# A Greasy Helical Ridge with Charged Edges: Redesigning a Minibinder

The problem at this site was one of mixed chemistry. The target's helices presented a strip of leucine, valine and phenylalanine, and a binder had to cover it with matching nonpolar surface. But acids and arginines crowded the edges of that strip, so the same binder also had to place its charges with care.

The target was a PA2169 family four-helix-bundle protein from a Hyphomonadaceae bacterium, and the binder was a minibinder of 89 residues. All structures and outcomes here were computed, not measured, so whether any of these designs really binds is unknown.

Target sequence: MQASRDDIEALNDITKILIDGSALYQKAGELADDANASTAIADVTSERRALCSEFQNQVRTLGGDPADDGTVLGASHKGFMSLRSLVDNDTKTAVSEVERGEDYLRDEIKKRLEDKTLSPQVQAFLNDALSRIRSGHDRISALKRQYN

Starting binder sequence: QAEKLKEFQERFDKGDVDYGIELYFNLRKKGGTITKIILRIIKDENGNPILRVIFYFENGGKKIEDIEVEEEAKEFLQILLKKIEELEQ

Predicted starting complex, target first:
């Protein structure tokens, strides 16, 4: 009973980050004017939206109410990306912000996995998410190196 | 101009409110050409420093942006410094 509530809270915390990240990544894809960068960002955006839906479904399975909106911090950071692009390369800005978003998402999932109150089922779910995030992050990091 | 910005960064780290500098550019962007950027240190309702950035455009346009998150403000200043150093080479 109490573990299920902690499970739902952890999943919803990450769901909010996925909502924020998806919105940020969509904006980043629109900002990038290099076709390779725009396509790579769009692919990661699609993958994170699918992952978000999976998190929401897991919350429903546990009897919780899935998060369906992001945070104020996510909205602020999206605005910062637009401001940063006024003084820096658009594609470089977009790719850098996606990589930062992926790093944050990874770190927040890892933090919840270190919390001993989560059920084995949710732990396995989060570890699967980490594997998928690692794959996308590697693609974005490789792309970022081309603009340095 | 890079030395002016480095001094500004030090003052921002110290929270030296009402300090400001003017930087001159010719940055062509989708929304217009930026000809001047004014940086100022202001404070929020709790006394925390905020970076105010004022963009001046060739067409006479003006855009004021406040960066309230300290880490984002520091990052913006580093990006701007890197841009100035590229332009001065």
């Amino acid at each position: 009973m109490q573990a299920s509530r902690d499970d739902i809270e952890a999943l919803n915390d990450i769901t909010k980050i996925l909502i924020d990240g998806s919105a940020l990544y969509q904006k980043a894809g629109e900002l990038a004017d290099d076709a390779n960068a725009s396509t790579a960002i769009a692919d990661v955006t699609s993958e994170r939206r699918a992952l978000c839906s999976e998190f929401q479904n897991q919350v429903r399975t546990l009897g919780g109410d899935p998060a369906d909106d992001g945070t104020v911090l996510g909205a602020s950071h999206k605005g910062f990306m637009s401001l940063r692009s006024l003084v820096d390369n658009d594609t470089k800005t977009a790719v850098s912000e996606v990589e930062r978003g992926e790093d944050y998402l990874r770190d927040e999932i890892k933090k919840r996995l270190e919390d001993k109150t989560l059920s084995p089922q949710v732990q396995a779910f989060l570890n699967d998410a980490l594997s998928r995030i690692r794959s996308g992050h590697d693609r974005i990091s490789a792309l970022k190196r081309q603009y340095n | 101009q890079a030395e002016k910005l480095k001094e500004f960064q030090e003052r921002f780290d110290k929270g030296d409110v009402d300090y400001g500098i003017e930087l001159y550019f010719n940055l062509r962007k989708k929304g217009g050409t930026i000809t001047k950027i004014i940086l100022r240190i202001i404070k929020d309702e709790n006394g925390n420093p905020i970076l105010r950035v004022i963009f001046y455009f060739e067409n006479g346009g003006k855009k004021i942006e406040d960066i309230e998150v300290e880490e984002e403000a520091k990052e913006f200043l580093q990006i701007l410094l890197k841009k100035i150093e590229e332009l001065e080479q």

In the starting model, helix 2 of the binder lay along the target's Phe80, Leu83 and Val87. Its strands covered Leu83 and Leu86, and a loop lysine, Lys29, reached the acidic edge at Asp90. This design was the first current lead.

## Glu75Phe and Phe76Leu

The first candidate carried the mutations Glu75Phe and Phe76Leu, neighbours on binder helix 2. With both in place, predicted target binding was diminished, and the current lead stayed as it was. In the lead, binder Glu75 packed against target Phe80 and formed salt bridges with Arg84 and Arg100, although it also sat near the like-charged Glu97. Binder Phe76 covered Phe80, Leu83 and Val87. The model did not settle on a placement for the mutant, so its new contacts are unknown. A likely reason is that phenylalanine at 75 has no charge to offer the two arginines.

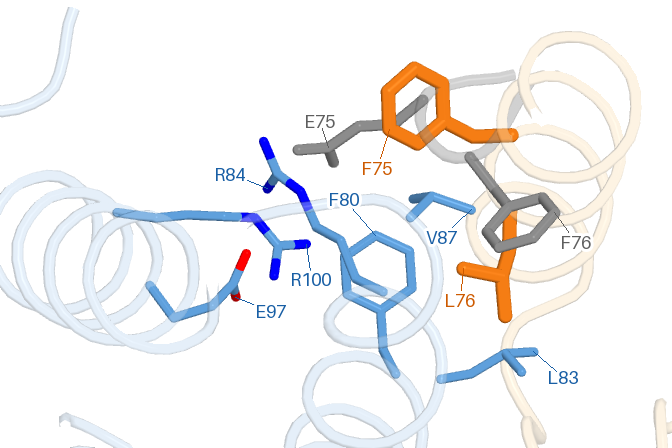
Glu75Phe and Phe76Leu beside target residues Phe80, Leu83, Arg84, Val87, Glu97 and Arg100, with old side chains in gray, new ones in orange and the target in blue. Each close-up shows one of several predicted models, with close polar atoms joined by dashes; the text follows the consensus of the predictions, so the two can differ.

## Leu27Lys, Glu72Asp, Phe76Leu and Lys83Tyr

Next came Leu27Lys on strand 1, with Glu72Asp, Phe76Leu and Lys83Tyr on helix 2. In terms of predicted binding, the combination was a step backward from the current lead, which was kept. Binder Glu72 had hydrogen-bonded to target His77 and packed on Phe80, while Phe76 covered its nonpolar patch. Leu27 and Lys83 had only grazed Leu86 and Val87, respectively. No reliable pose emerged for the mutant. Aspartate keeps glutamate's charge but is shorter, which may have weakened the reach to His77; the other three changes could equally have been to blame.

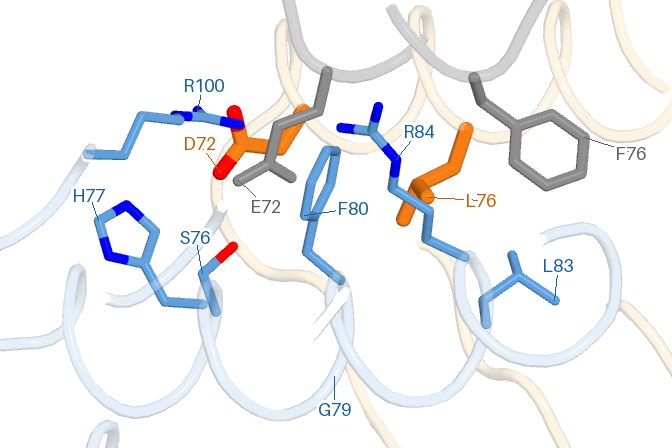
Glu72Asp and Phe76Leu beside target residues Ser76, His77, Gly79, Phe80, Leu83, Arg84 and Arg100.

## Lys29Asn, Glu72Asp, Glu75Lys and Leu80Ala

This candidate combined Lys29Asn in the loop with Glu72Asp, Glu75Lys and Leu80Ala on helix 2. Taken by itself, the variant may well bind the target less tightly than the current lead, by prediction, and it was not carried forward. Binder Lys29 had been busy: it hydrogen-bonded to the backbone of target Ser85 and Asp88, packed on Leu86 and paired with Asp90. Leu80 had packed on Val87. The mutant's pose was too uncertain to read. Glu75Lys probably hurt, since it set a positive charge where Glu75 had faced Arg84 and Arg100, but the four effects cannot be separated.

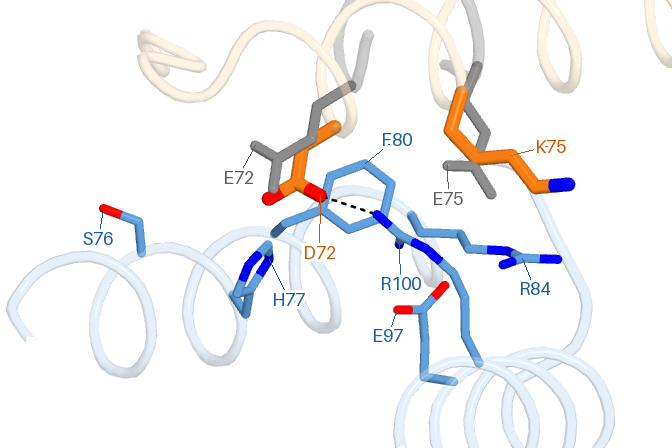
Glu72Asp and Glu75Lys beside target residues Ser76, His77, Phe80, Arg84, Glu97 and Arg100.

## Ile37His

Here a single mutation, Ile37His, fell on strand 2 of the binder. Its predicted classification was affinity-reducing, and the lead remained in place. Ile37 had made only slight contact with target Val87, and the model gave no trustworthy arrangement for the histidine. Because nothing else changed, the loss belongs to this substitution. Histidine is more polar than isoleucine and probably suits a valine neighbour less well, though so light a contact does not fully explain the result.

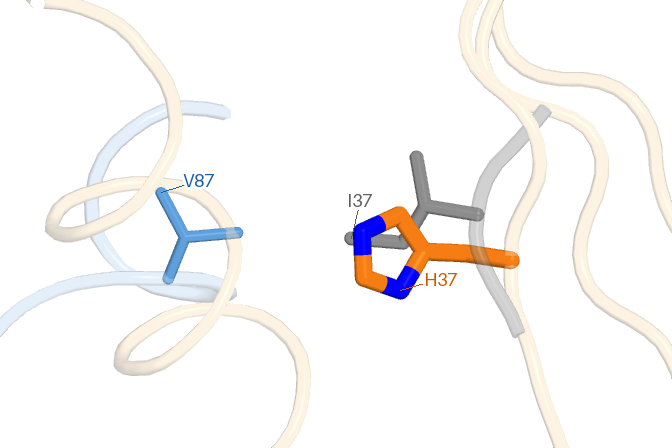
Ile37His, laid onto the earlier design's pose, beside target residue Val87.

## Ile79Glu and Leu80Gln

Two adjacent helix 2 residues changed together, as Ile79Glu and Leu80Gln. For this double mutant, target binding was predicted to be diminished, and the lead did not change. Binder Ile79 had packed against the side chains of target Arg84 and Asp88, and Leu80 against Val87. The new side chains could not be placed with confidence. Both mutations exchanged nonpolar groups for polar ones, a probable cost beside Val87, but the pair does not reveal which residue mattered more.

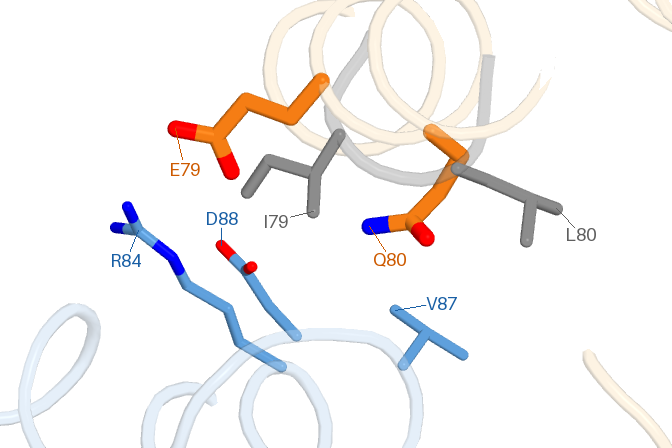
Ile79Glu and Leu80Gln, laid onto the earlier design's pose, beside target residues Arg84, Val87 and Asp88.

## Leu27Met, Glu65Arg, Ile79Tyr and Lys83Arg

This set spread across the binder: Leu27Met on strand 1, Glu65Arg on strand 4, and Ile79Tyr and Lys83Arg on helix 2. In terms of predicted binding, it was a step backward from the current lead, and none of it was retained. Glu65 had packed on target Leu83, and Ile79 on Arg84 and Asp88; Leu27 and Lys83 had been marginal. With no dependable pose, the old contacts offer only clues. Tyrosine is much bulkier than isoleucine and may have fitted poorly at 79, but the blame cannot be assigned.

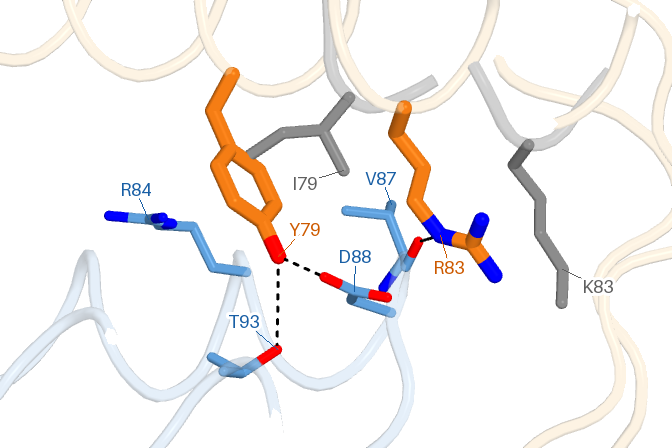
Ile79Tyr and Lys83Arg beside target residues Arg84, Val87, Asp88 and Thr93.

## Lys63His, Glu65Ile, Glu75Asn and Ile79Val

Lys63His and Glu65Ile on strand 4 were joined by Glu75Asn and Ile79Val on helix 2. Judged alone, this variant may well bind the target less tightly than the current lead, according to the prediction, so the lead stood. Lys63 had only brushed target Leu86, while Glu65 had packed on Leu83. The modelled interface was again unsettled. Asparagine at 75 is neutral, so the likeliest loss was the charge pairing with Arg84 and Arg100. That remains an inference, with three other mutations present.

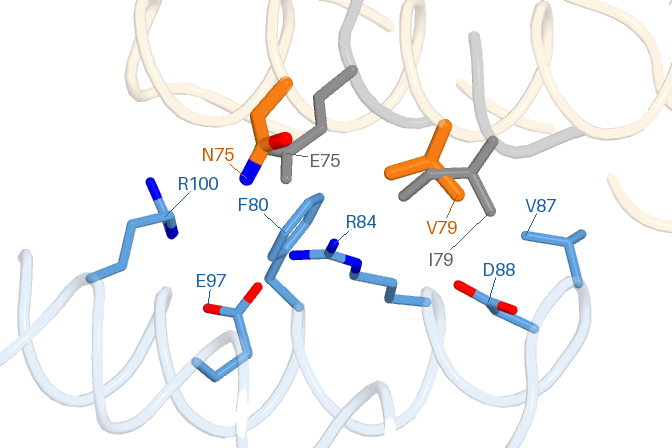
Glu75Asn and Ile79Val beside target residues Phe80, Arg84, Val87, Asp88, Glu97 and Arg100.

## Glu65Lys, Glu72Arg, Ile79Met and Leu80Tyr

The next candidate carried Glu65Lys on strand 4 and Glu72Arg, Ile79Met and Leu80Tyr on helix 2. Its predicted class was affinity-reducing, and the design before it was kept. Binder Glu72 had held a hydrogen bond to target His77 and packed on Phe80; Leu80 had covered Val87. No firm pose replaced those contacts. Glu72Arg reversed a charge on a side of the interface that also holds target Arg100, a plausible source of repulsion, though the group hides its individual effects.

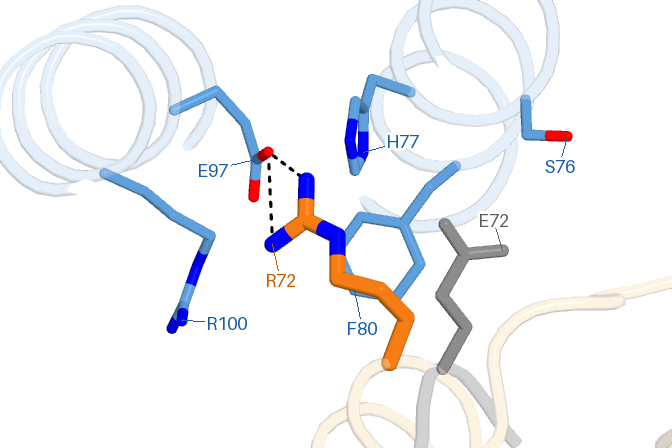
Glu72Arg beside target residues Ser76, His77, Phe80, Glu97 and Arg100.

## Val69Ile and Lys83Glu

Val69Ile sat in a binder loop and Lys83Glu on helix 2. With this pair, predicted target binding was diminished, and the lead was unchanged. Both original residues were peripheral: Val69 just met target Ser76, and Lys83 just met Val87. The mutant's pose was not clear enough to interpret. Lys83Glu put a negative charge in the neighbourhood of target Asp88, which may have been unfavourable, but such thin contacts do not really account for the result.

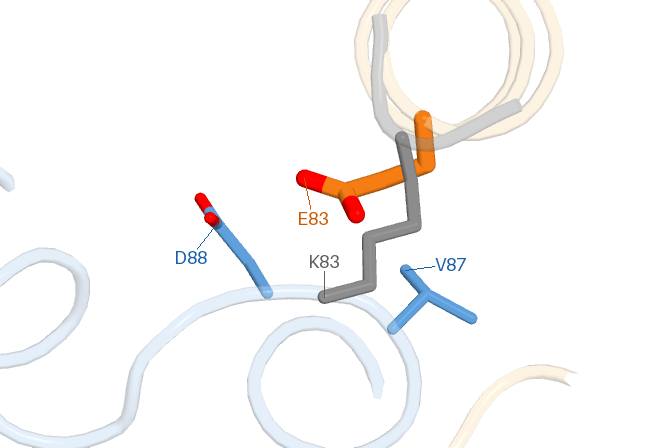
Lys83Glu beside target residues Val87 and Asp88.

## Tyr24Pro and Glu72Phe

This candidate paired Tyr24Pro on strand 1 with Glu72Phe on helix 2. In terms of predicted binding, it was a step backward from the current lead and was set aside. Tyr24 had no steady contact with the target, whereas Glu72 had bonded to His77 and packed on Phe80. No confident placement was available for either new residue. Proline often disturbs a strand, so the damage may have come from within the binder; this pair alone could not show whether the phenylalanine helped or hurt.

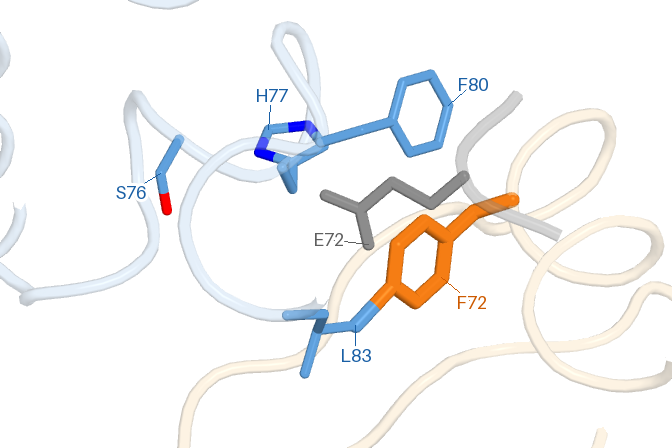
Glu72Phe beside target residues Ser76, His77, Phe80 and Leu83.

## Lys29Ser and Glu75Tyr

Lys29Ser in the loop was combined with Glu75Tyr on helix 2. On its own, this variant may well bind the target less tightly than the current lead, by prediction, and the lead carried on. Binder Lys29 had paired with target Asp90, and Glu75 with Arg84 and Arg100. The model could not fix the mutant's interface. Both mutations removed a charge that had faced an opposite one, the likely common thread, although their separate shares are unknown.

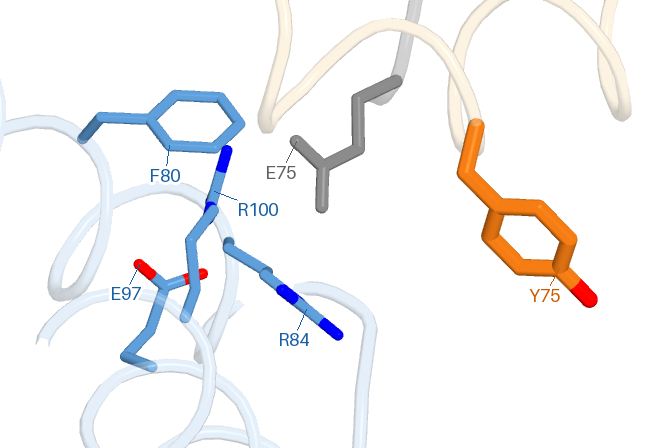
Glu75Tyr, laid onto the earlier design's pose, beside target residues Phe80, Arg84, Glu97 and Arg100.

## Glu72Phe

Now Glu72Phe appeared by itself, without the proline. Its predicted classification was affinity-enhancing, by a large margin, and it became the current lead. The hydrogen bond to target His77 was gone, but Phe72 packed across Leu73, Ser76, His77 and Phe80. Binder Val69 also gained packing on Leu73, while Glu75 lost its Arg84 salt bridge and its close approach to Glu97. The broad aromatic face probably suited this largely nonpolar patch better than a charged side chain had. The comparison also points to Tyr24Pro as the harmful partner in the earlier pair.

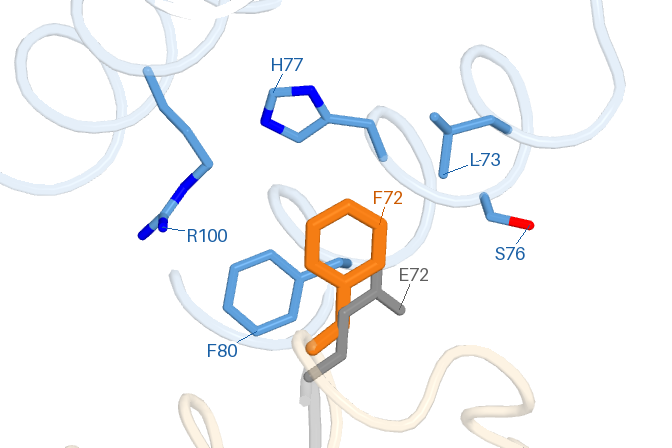
Glu72Phe beside target residues Leu73, Ser76, His77, Phe80 and Arg100.

## Lys29Glu and Glu75Lys

On the Phe72 background, two charges were reversed: Lys29Glu in the loop and Glu75Lys on helix 2. With both swapped, predicted target binding was greatly diminished, and the Phe72 design remained the lead. Binder Lys29 still had its bonds to the backbone of target Ser85 and Asp88, its packing on Leu86 and its salt bridge with Asp90. Glu75 paired with Arg100. The mutant gave no settled pose, but like charges would now have faced each other at both places, a likely cause of so large a loss.

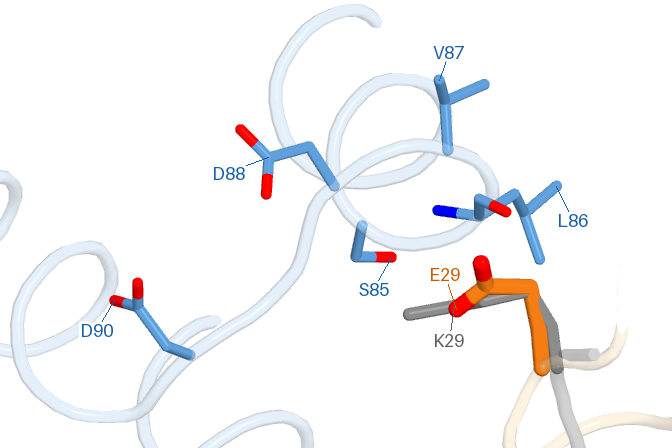
Lys29Glu beside target residues Ser85, Leu86, Val87, Asp88 and Asp90.

## Glu65Tyr and Ile67Val

Two strand 4 residues changed next, Glu65Tyr and Ile67Val. In terms of predicted binding, the pair was a plain improvement over the current lead, and both were carried forward. Glu65 had packed only on target Leu83; Tyr65 packed on Ser82, Leu83 and Leu86 and hydrogen-bonded to Ser82. Val67 merely skimmed Leu83, where Ile67 had packed. Elsewhere, Val53 gained Leu83 and Phe55 gained Val87, while Phe76 lost Phe80. Tyrosine's larger aromatic surface probably accounts for the wider contact at 65, though the two mutations were not tested apart.

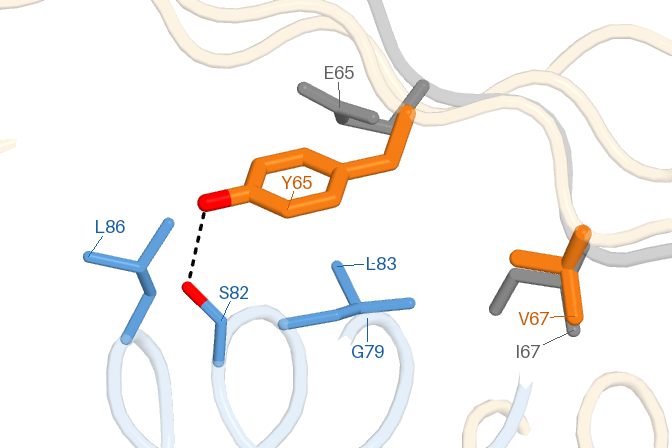
Glu65Tyr and Ile67Val beside target residues Gly79, Ser82, Leu83 and Leu86.

## Leu27Ile and Val69Asn

Leu27Ile on strand 1 came together with Val69Asn in the loop. Taken as a unit, this variant may well bind the target more tightly than the current lead, by prediction, and it became the new one. Curiously, the listed contacts thinned. Leu27 had packed on target Val87, but Ile27 only touched Leu86 and Val87; Val69 had packed on Leu73, but Asn69 lightly met Leu73 and Ser76. Ile79 also lost Asp88. The contacts therefore do not explain the gain, and neither mutation can claim it.

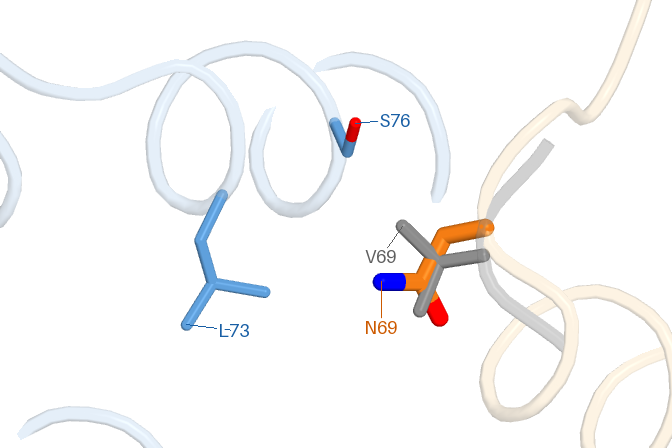
Val69Asn beside target residues Leu73 and Ser76.

## Val17Ile, Phe25Ile, Arg52Glu and Val67Met

This candidate held Val17Ile in a loop, Phe25Ile on strand 1, Arg52Glu on strand 3 and Val67Met on strand 4. Its predicted class was affinity-enhancing, a plain gain, and all four mutations joined the lead. Positions 17, 25 and 52 had no steady target contact before or after. Val67 had just touched Leu83, whereas Met67 packed on Phe80, probably helped by its longer nonpolar side chain. Ile27 regained packing on Val87, Phe72 added Arg100, and Ile79 recovered Asp88. How much the three distant mutations contributed is unclear.

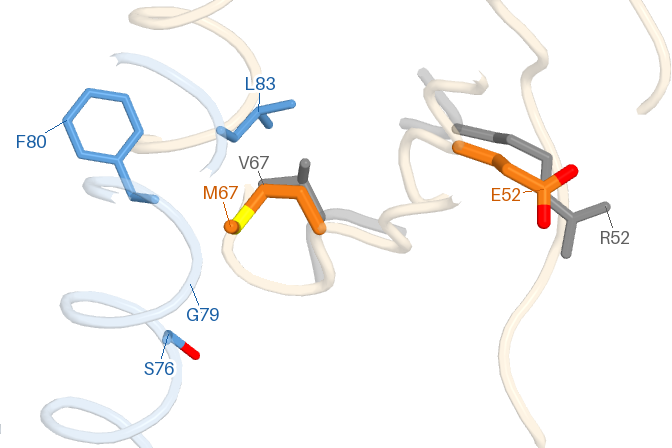
Arg52Glu and Val67Met beside target residues Ser76, Gly79, Phe80 and Leu83.

## Lys29Tyr, Lys30Glu, Ile34Tyr and Phe57Leu

Lys29Tyr and Lys30Glu in the loop were grouped with Ile34Tyr on strand 2 and Phe57Leu on strand 3. With all four, predicted target binding was greatly diminished, and the lead was retained. Binder Lys29 had kept its contacts with Ser85, Leu86, Asp88 and Asp90, and Lys30 now paired with target Asp33. Ile34 packed on Leu86, which Phe57 barely reached. The mutant's pose was unresolved. Losing one lysine and reversing the other beside acidic residues was probably costly, though the remaining changes may have added to it.

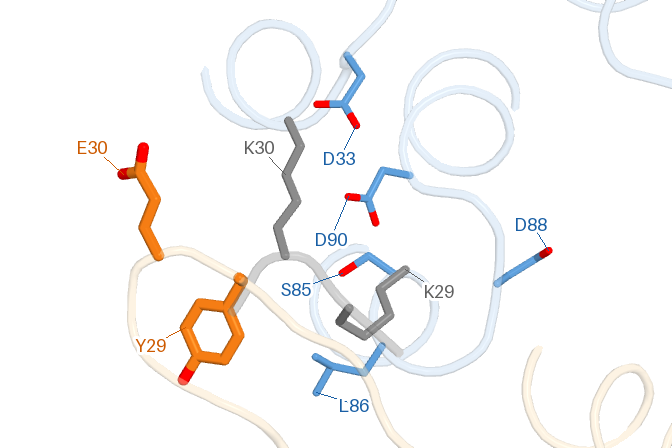
Lys29Tyr and Lys30Glu, laid onto the earlier design's pose, beside target residues Asp33, Ser85, Leu86, Asp88 and Asp90.

## Tyr65Phe

Last came Tyr65Phe, a single mutation on strand 4. In terms of predicted binding, it was neither a gain nor a loss relative to the current lead, which was left as it was. Tyr65 packed on target Ser82, Leu83 and Leu86, and Phe65 did the same. The hydrogen bond to Ser82 seen when Tyr65 first appeared was already absent from the lead's contacts. The shared aromatic ring, rather than the hydroxyl, therefore seems to matter here.

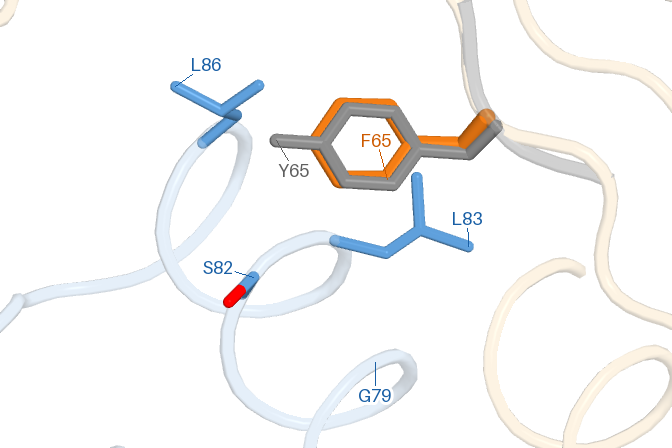
Tyr65Phe beside target residues Gly79, Ser82, Leu83 and Leu86.

## The best design

The overall best was the lead that entered that last comparison, with Ile17, Ile25, Ile27, Glu52, Tyr65, Met67, Asn69 and Phe72. It was predicted to be far better than the starting design, with a confidently modelled interface.

Final binder sequence: QAEKLKEFQERFDKGDIDYGIELYINIRKKGGTITKIILRIIKDENGNPILEVIFYFENGGKKIYDMENEEFAKEFLQILLKKIEELEQ

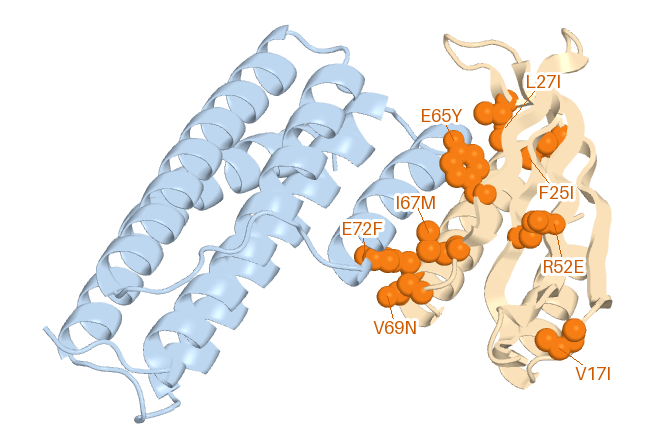
The whole final complex, with the target in pale blue, the binder in pale orange and the side chains that differ from the start as orange spheres.

## What this target wants from a binder

The predictions favored an aromatic side chain at binder position 72, over target Ser76, His77 and Phe80. This was the clearest lesson, because Glu72Phe was tested alone. Position 65 also favored an aromatic ring over Ser82, Leu83 and Leu86, with tyrosine and phenylalanine about equal; the original gain there came with a second mutation. Methionine at 67 is a reasonable choice for reaching Phe80, but it arrived in company.

The edges called for charge. Lysine at 29 suited the acidic side near Asp88 and Asp90, and a positive residue at 30 could pair with Asp33. Glutamate at 75 faced Arg100. Every replacement tried at 29 or 75 came with a predicted loss, but always alongside other mutations, so the advice to keep them is strong but not proven position by position.

On helix 2, the predictions favored keeping Phe76, Ile79 and Leu80 as the nonpolar cover for Phe80, Val87 and the neighbouring side chains, with the same caution about grouped changes. Ile37 was best left alone, since histidine there was predicted to hurt by itself. What to avoid, then, is reversing charge at the acidic and arginine-lined edges, placing polar groups against the greasy strip, and putting proline at strand position 24.